# Shaping a nanobody against a recombinase catalytic domain

A cysteine marks this site, sitting on a strand and offering its backbone to a tyrosine of the nanobody. The target is a resolvase/invertase-type recombinase catalytic domain-containing protein from Alphaproteobacteria.

Target sequence: MTRAAIYARYSSDRQRDASLEDQMRVCQDRAEREGWTVTTCFGDRAISGASLLRKGLQDLIAEATAGRIEIVLTEALDRLNRDQADVATIYKQLSFAGVRIVTLSEG

Starting nanobody: EVQLVESGGGQVETGGSLRLSCQASGSDFSKLSMAWFRQRPGKEREFVATISYRNNRTTYGSSVKGRFTISRDNAKSTVYLQMNSLKPEDTAVYYCYALSPYGQSWGQGTQVTVSS

The predicted pose of the binder on its target:
């Protein structure tokens, strides 16, 4: 049995606040096609005027390093981070933990 | 911090119905993404259903689609799971789940037992 966590990131725009549920829906649909079990979901939201730490991402990394998941499902890599150097670091951390990143844009 | 309290679990015969409730407190419920997960005996926790706070769009796991209905009542800060046509395979601890800008919250769970 393959365990997956969904990672979603959404803007503070009220129209885009609903995108969390949409991201959960499309990620759950992919997990069902692959036969993966979604065991949890993490997410982050940008708050205008203040920079929040990406607690959802930190919790995701902790889940992966604890060996509780094999797959991270996310809509696109830029949900994890827009800075390419930071994405590479996150990728290495997950890969070291044996966790594969799966994006919906890659099919 | 969001506090979640589930209720409505119990024992029911195959083909029966139950309605679970989850009351949220400690945050503005109208801005919470709400979901139900369950953990069947010897299995990992799995997704059951979610409902959007903005437009009440719903998503279901394939094993419960057509039998379970998630709904919410913002005035009561409560999310519901109506479970119909219950099967022994639905026996599980059902967990309420909320995601806010400040993190995720889980309830302590309510037991549902479906006897053959």
């Amino acid at each position: 049995m393959t365990r997956a966590a969904i990672y979603a990131r959404y803007s503070s725009d009220r129209q885009r606040d609903a995108s969390l549920e949409d991201q959960m829906r499309v990620c759950q649909d992919r997990a069902e096609r692959e036969g993966w079990t979604v065991t949890t979901c993490f997410g982050d939201r940008a708050i205008s005027g203040a920079s929040l730490l990406r607690k959802g991402l930190q919790d995701l990394i902790a889940e992966a390093t604890a060996g509780r998941i094999e797959i991270v499902l996310t809509e696109a890599l830029d949900r994890l981070n827009r800075d390419q150097a930071d994405v590479a670091t996150i990728y290495k951390q997950l890969s070291f933990a044996g966790v594969r990143i799966v994006t919906l844009s890659e099919g | 911090e969001v506090q979640l309290v589930e209720s409505g679990g119990g024992q029911v015969e195959t083909g029966g119905s139950l309605r679970l409730s989850c009351q949220a407190s400690g945050s503005d419920f109208s801005k919470l993404s709400m979901a139900w997960f369950r953990q069947r005996p010897g299995k990992e926790r799995e997704f059951v259903a979610t409902i959007s706070y903005r437009n009440n769009r719903t998503t279901y796991g394939s094993s419960v689609k057509g039998r379970f209905t998630i709904s919410r009542d913002n005035a009561k800060s409560t999310v519901y799971l109506q479970m119909n046509s219950l099967k022994p395979e639905d026996t599980a601890v059902y967990y309420c789940y909320a995601l806010s800008p400040y993190g995720q919250s889980w309830g302590q769970g309510t037991q549902v037992t479906v006897s053959s």

All structures and binding effects here are a model's predictions, not measurements. Numbering runs sequentially along each chain and follows no antibody scheme. Each candidate builds on the running best, and its substitutions carry forward only where stated.

## 1. R57N

Binder R57, in CDR2, forms a salt bridge with target D22. R57N probably makes no difference to predicted binding, and the starting design stays. N57 only grazes D22, which suggests that the bridge adds little net benefit here.

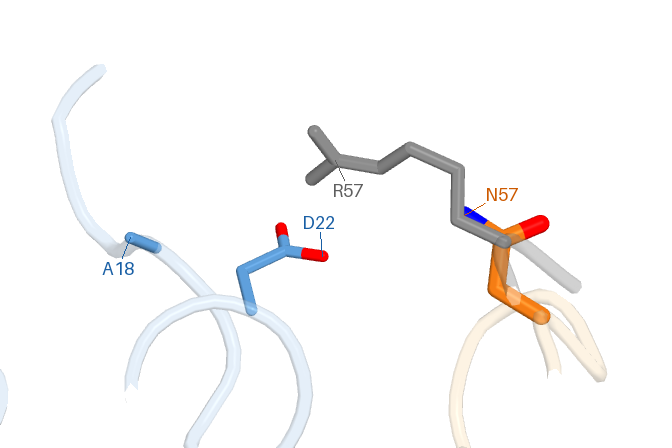
R57N beside target A18 and D22, with the old side chain gray, the new one orange and target residues blue. The close-ups each come from a single predicted structure, whose polar contacts are dashed; only those that persist from model to model count as bonds in the text.

## 2. S52G and Y97E

In CDR2, S52 rests against target E21, while Y97 in CDR3 contacts target C41 and hydrogen-bonds to its backbone. The pair makes for a worse predicted binder. No reliable pose emerges. Losing the tyrosine's ring and hydroxyl could be responsible, but so could glycine's flexibility.

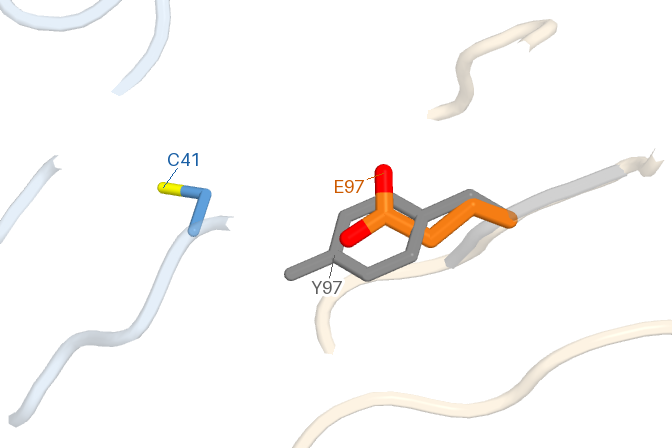
Y97E laid onto the earlier pose, beside target C41.

## 3. L99E

L99 in CDR3 lies against target L20 and G43. The L99E form is predicted to perform worse than the running best. Its placement is uncertain, but a carboxylate probably pays to shed water beside the hydrophobic L20.

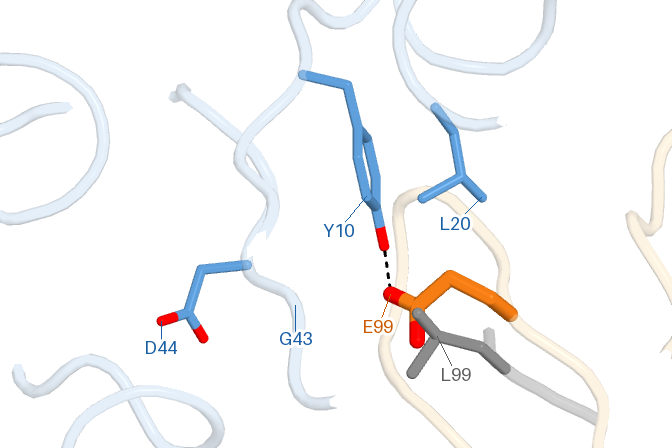
L99E with target Y10, L20, G43 and D44.

## 4. Q104F

Q104 in CDR3 leans on target F42. With Q104F, modelled binding appears diminished. The model finds no dependable arrangement, let alone evidence of ring stacking. Glutamine's polar amide may suit this spot better.

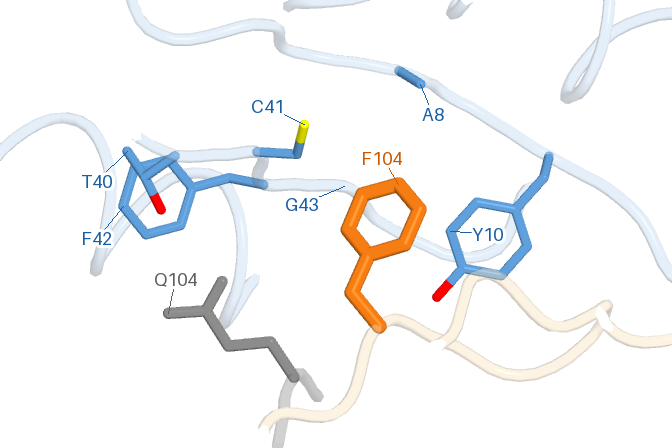
Q104F near target Y10, T40, C41 and F42.

## 5. R54T and R57W

These CDR2 arginines meet charged target residues: R54 touches R14 and D17, and R57 pairs with D22. Per the model, the two substitutions probably lower affinity. The new contacts are unresolved. Since asparagine is tolerated at 57, tryptophan's bulk or the loss of R54 is a likelier cause than the missing bridge.

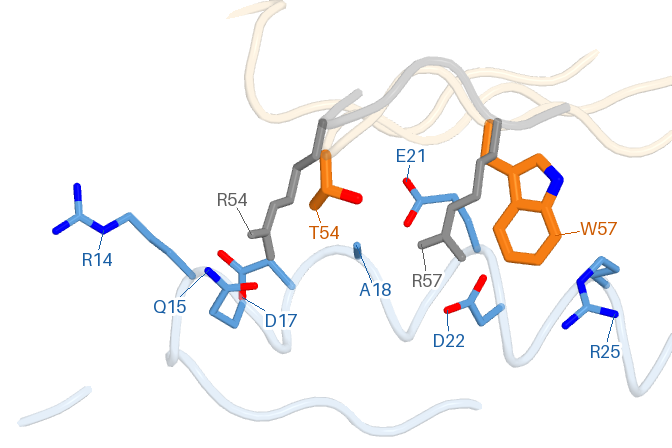
R54T and R57W laid onto the earlier pose, near target R14, D17, D22 and R25.

## 6. P101F

P101 in CDR3 sits against target R45. P101F is expected to impair binding. The candidate cannot be placed with confidence, though a large hydrophobic ring may fit poorly by this charged loop residue.

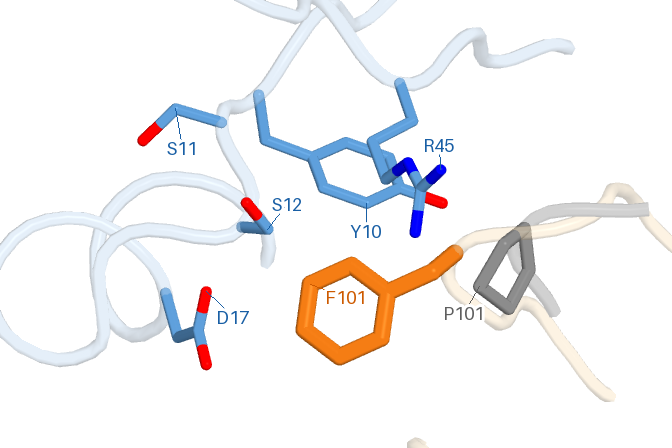
P101F with target Y10, D17 and R45.

## 7. S52P and Y102R

S52 contacts target E21, and Y102 in CDR3 brushes target K55. Together the substitutions make for a worse binder in the model. The pose is uncertain. Proline might distort CDR2, or arginine might repel K55, and the two effects cannot be separated.

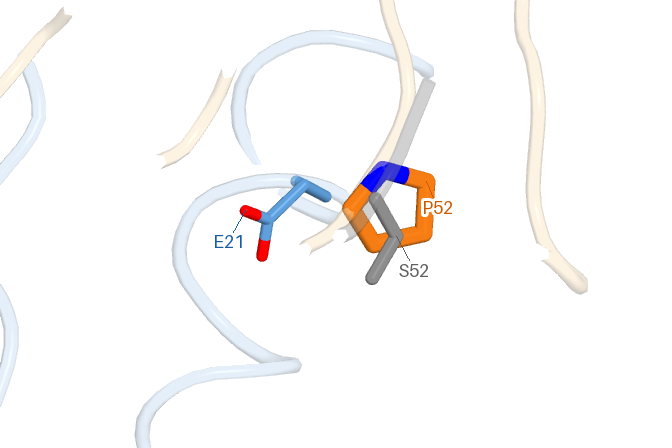
S52P beside target E21.

## 8. L99V

Valine shortens the CDR3 side chain that meets target L20 and G43. The L99V form is computed to perform worse than the running best. No trustworthy pose results. As glutamate also fares poorly, the position seems to need both leucine's reach and its hydrophobicity.

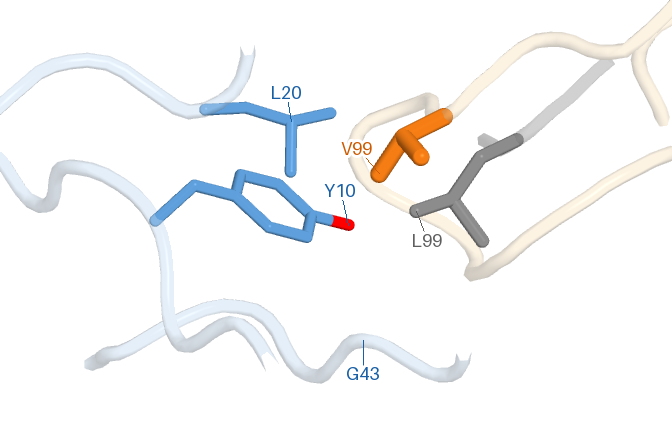
L99V with target Y10, L20 and G43.

## 9. T50Q

T50 in CDR2 lightly touches target M24. In the presence of T50Q, predicted binding appears diminished. The model leaves the geometry unsettled, but the longer side chain may crowd the target helix.

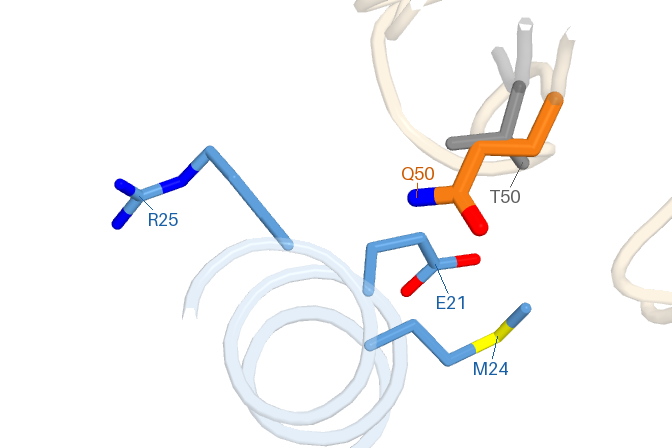
T50Q with target E21, M24 and R25.

## 10. Q104L

Leucine replaces the CDR3 glutamine that rests on target F42. Per the model, Q104L probably lowers affinity. Its contacts cannot be assigned. Aromatic and aliphatic replacements both lose ground, pointing to a role for the amide.

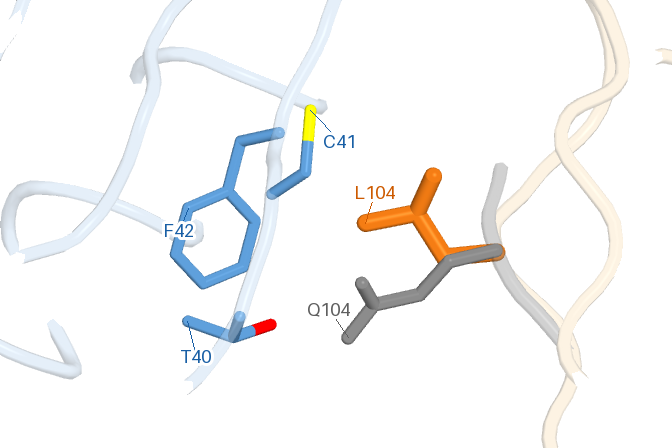
Q104L laid onto the earlier pose, beside target T40, C41 and F42.

## 11. K31E

K31 in CDR1 has no lasting contact with the target. K31E probably improves modelled binding, and this candidate becomes the running best. E31 forms a salt bridge with target R45, and binder L99 gains contact with target F42. Reversing the charge plausibly turns a mild repulsion from the arginine into attraction.

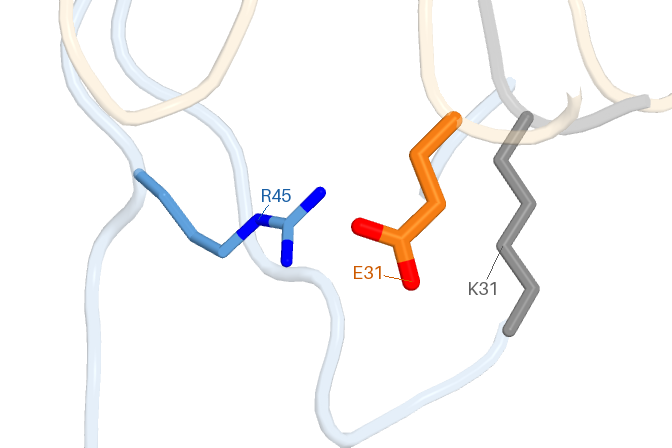
K31E beside target R45.

## 12. S100Q

S100 in CDR3 just reaches target G43. S100Q makes for an essentially unchanged predicted binder and is not kept. Q100 finds no stable partner, although binder F47 and R54 gain contacts with target V38 and R14, respectively. The side chain at 100 probably contributes little.

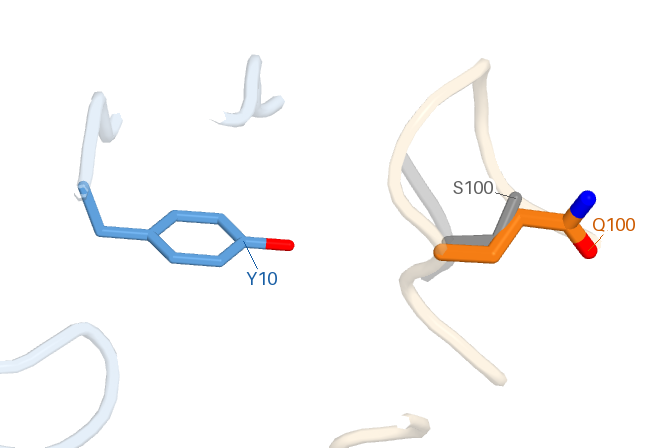
S100Q near target Y10.

## 13. Y97N

Y97 lies against target C41 and hydrogen-bonds to its backbone. The Y97N form is predicted to perform worse than the running best. N97 makes no steady contact, and the nanobody adopts a different pose. Asparagine is probably too short to reach the strand, suggesting that tyrosine helps set the binder's orientation.

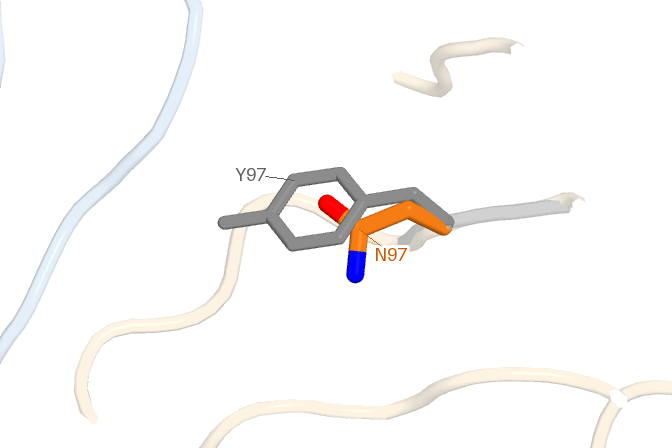
Y97N with the old binder laid onto the new pose and no target residue close enough to draw.

## 14. P101D and Y102E

In CDR3, P101 contacts target R45, and Y102 skims target K55. With both substitutions, computed binding appears enhanced, and they join K31E in the running best. D101 keeps the contact with R45 and adds a salt bridge, E102 remains at the fringe of K55, and binder L99 loses its contact with target F42. The bridge is an appealing explanation, but E102 could also help through longer-range attraction, so neither earns sole credit.

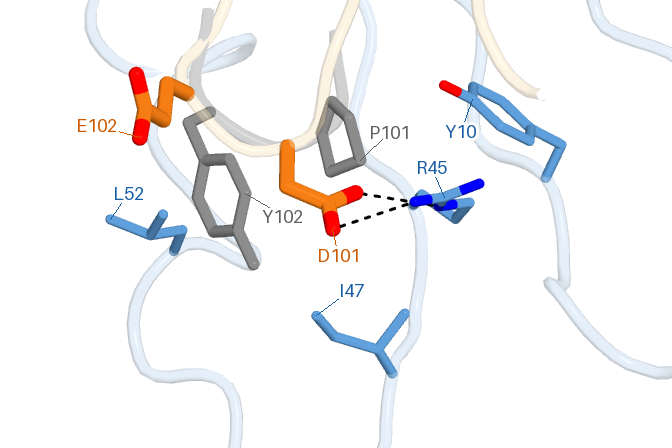
P101D and Y102E with target Y10, R45, I47 and L52.

## 15. S52W and G103L

S52 sits against target E21, while G103 in CDR3 scarcely meets target K55. Per the model, this pair probably lowers affinity sharply. No credible pose remains. Tryptophan may overfill the space beside E21, or leucine may prevent a backbone bend that glycine allows.

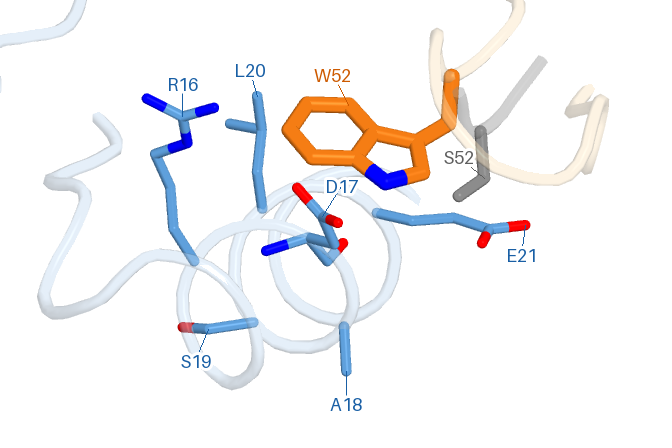
S52W beside target residues R16 through E21.

## 16. R57H

In the running best, R57 bridges to target D22 but also lies near the positive target R25. R57H is expected to impair binding. H57 has no persistent contact, while binder R54 gains a hydrogen bond to the backbone of target R14. The lost bridge alone does not explain this, because R57N gives it up harmlessly in the starting design.

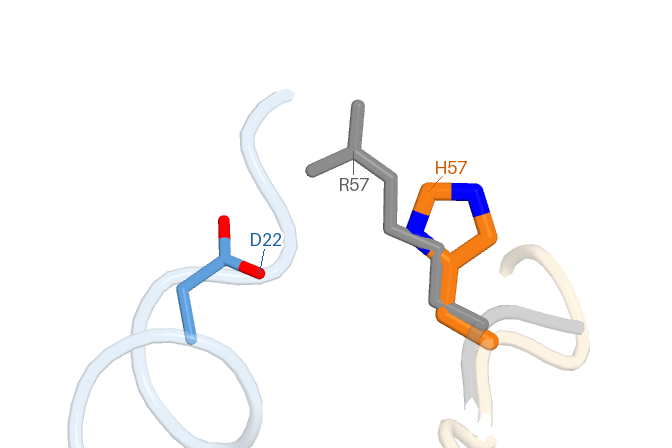
R57H beside target D22.

## 17. Y53P

Y53 in CDR2 makes only glancing contact with target E21. Y53P makes for a better predicted binder and is carried forward. P53 hardly touches E21 either, but binder T50 now settles against target M24, and R57 no longer sits close to target R25. Proline may act indirectly, restricting the loop to a shape that positions its neighbours better.

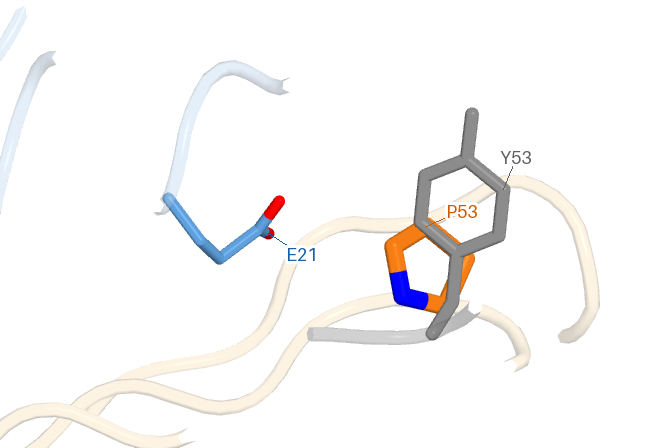
Y53P beside target E21.

## What this target wants

The overall best combines K31E, Y53P, P101D and Y102E. It is predicted to bind far better than the start, with a confidently modelled interface.

Final nanobody: EVQLVESGGGQVETGGSLRLSCQASGSDFSELSMAWFRQRPGKEREFVATISPRNNRTTYGSSVKGRFTISRDNAKSTVYLQMNSLKPEDTAVYYCYALSDEGQSWGQGTQVTVSS

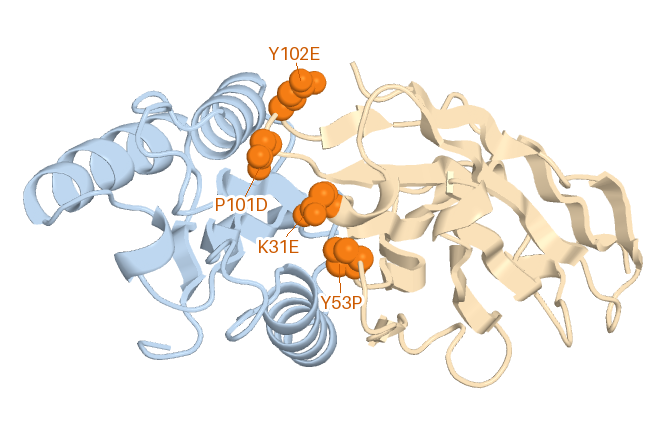
The final complex, with the target pale blue, the binder pale orange and side chains that differ from the start as orange spheres.

Along the target's strand, the predictions favor keeping three CDR3 residues: tyrosine at 97 for the C41 backbone, leucine at 99 for nearby L20, and glutamine at 104, which in the final model touches F42 and hydrogen-bonds to T40. The framework adds contacts that no substitution tests, including F37 on target T39 and T40, W106 on T40, and F47 on M24, Q28 and V38.

Near target R45 and K55, the predictions favor acidic side chains at binder position 31 and, as a pair, at 101 and 102. Of these, only D101 holds a salt bridge in the final model. Facing the target helix, they favor proline at 53, with threonine retained at 50 against M24 and serines at 33 and 52 beside E21. However, 33 is never varied and 52 is never varied alone. Binder R57 pairs with target D22, though asparagine does about as well in the starting design.

The predictions disfavor shortening 97 or 99, charging 99, putting hydrophobic residues at 104, and introducing phenylalanine at 101, glutamine at 50 or histidine at 57. They count most heavily against adding bulk at 52 and 103 together.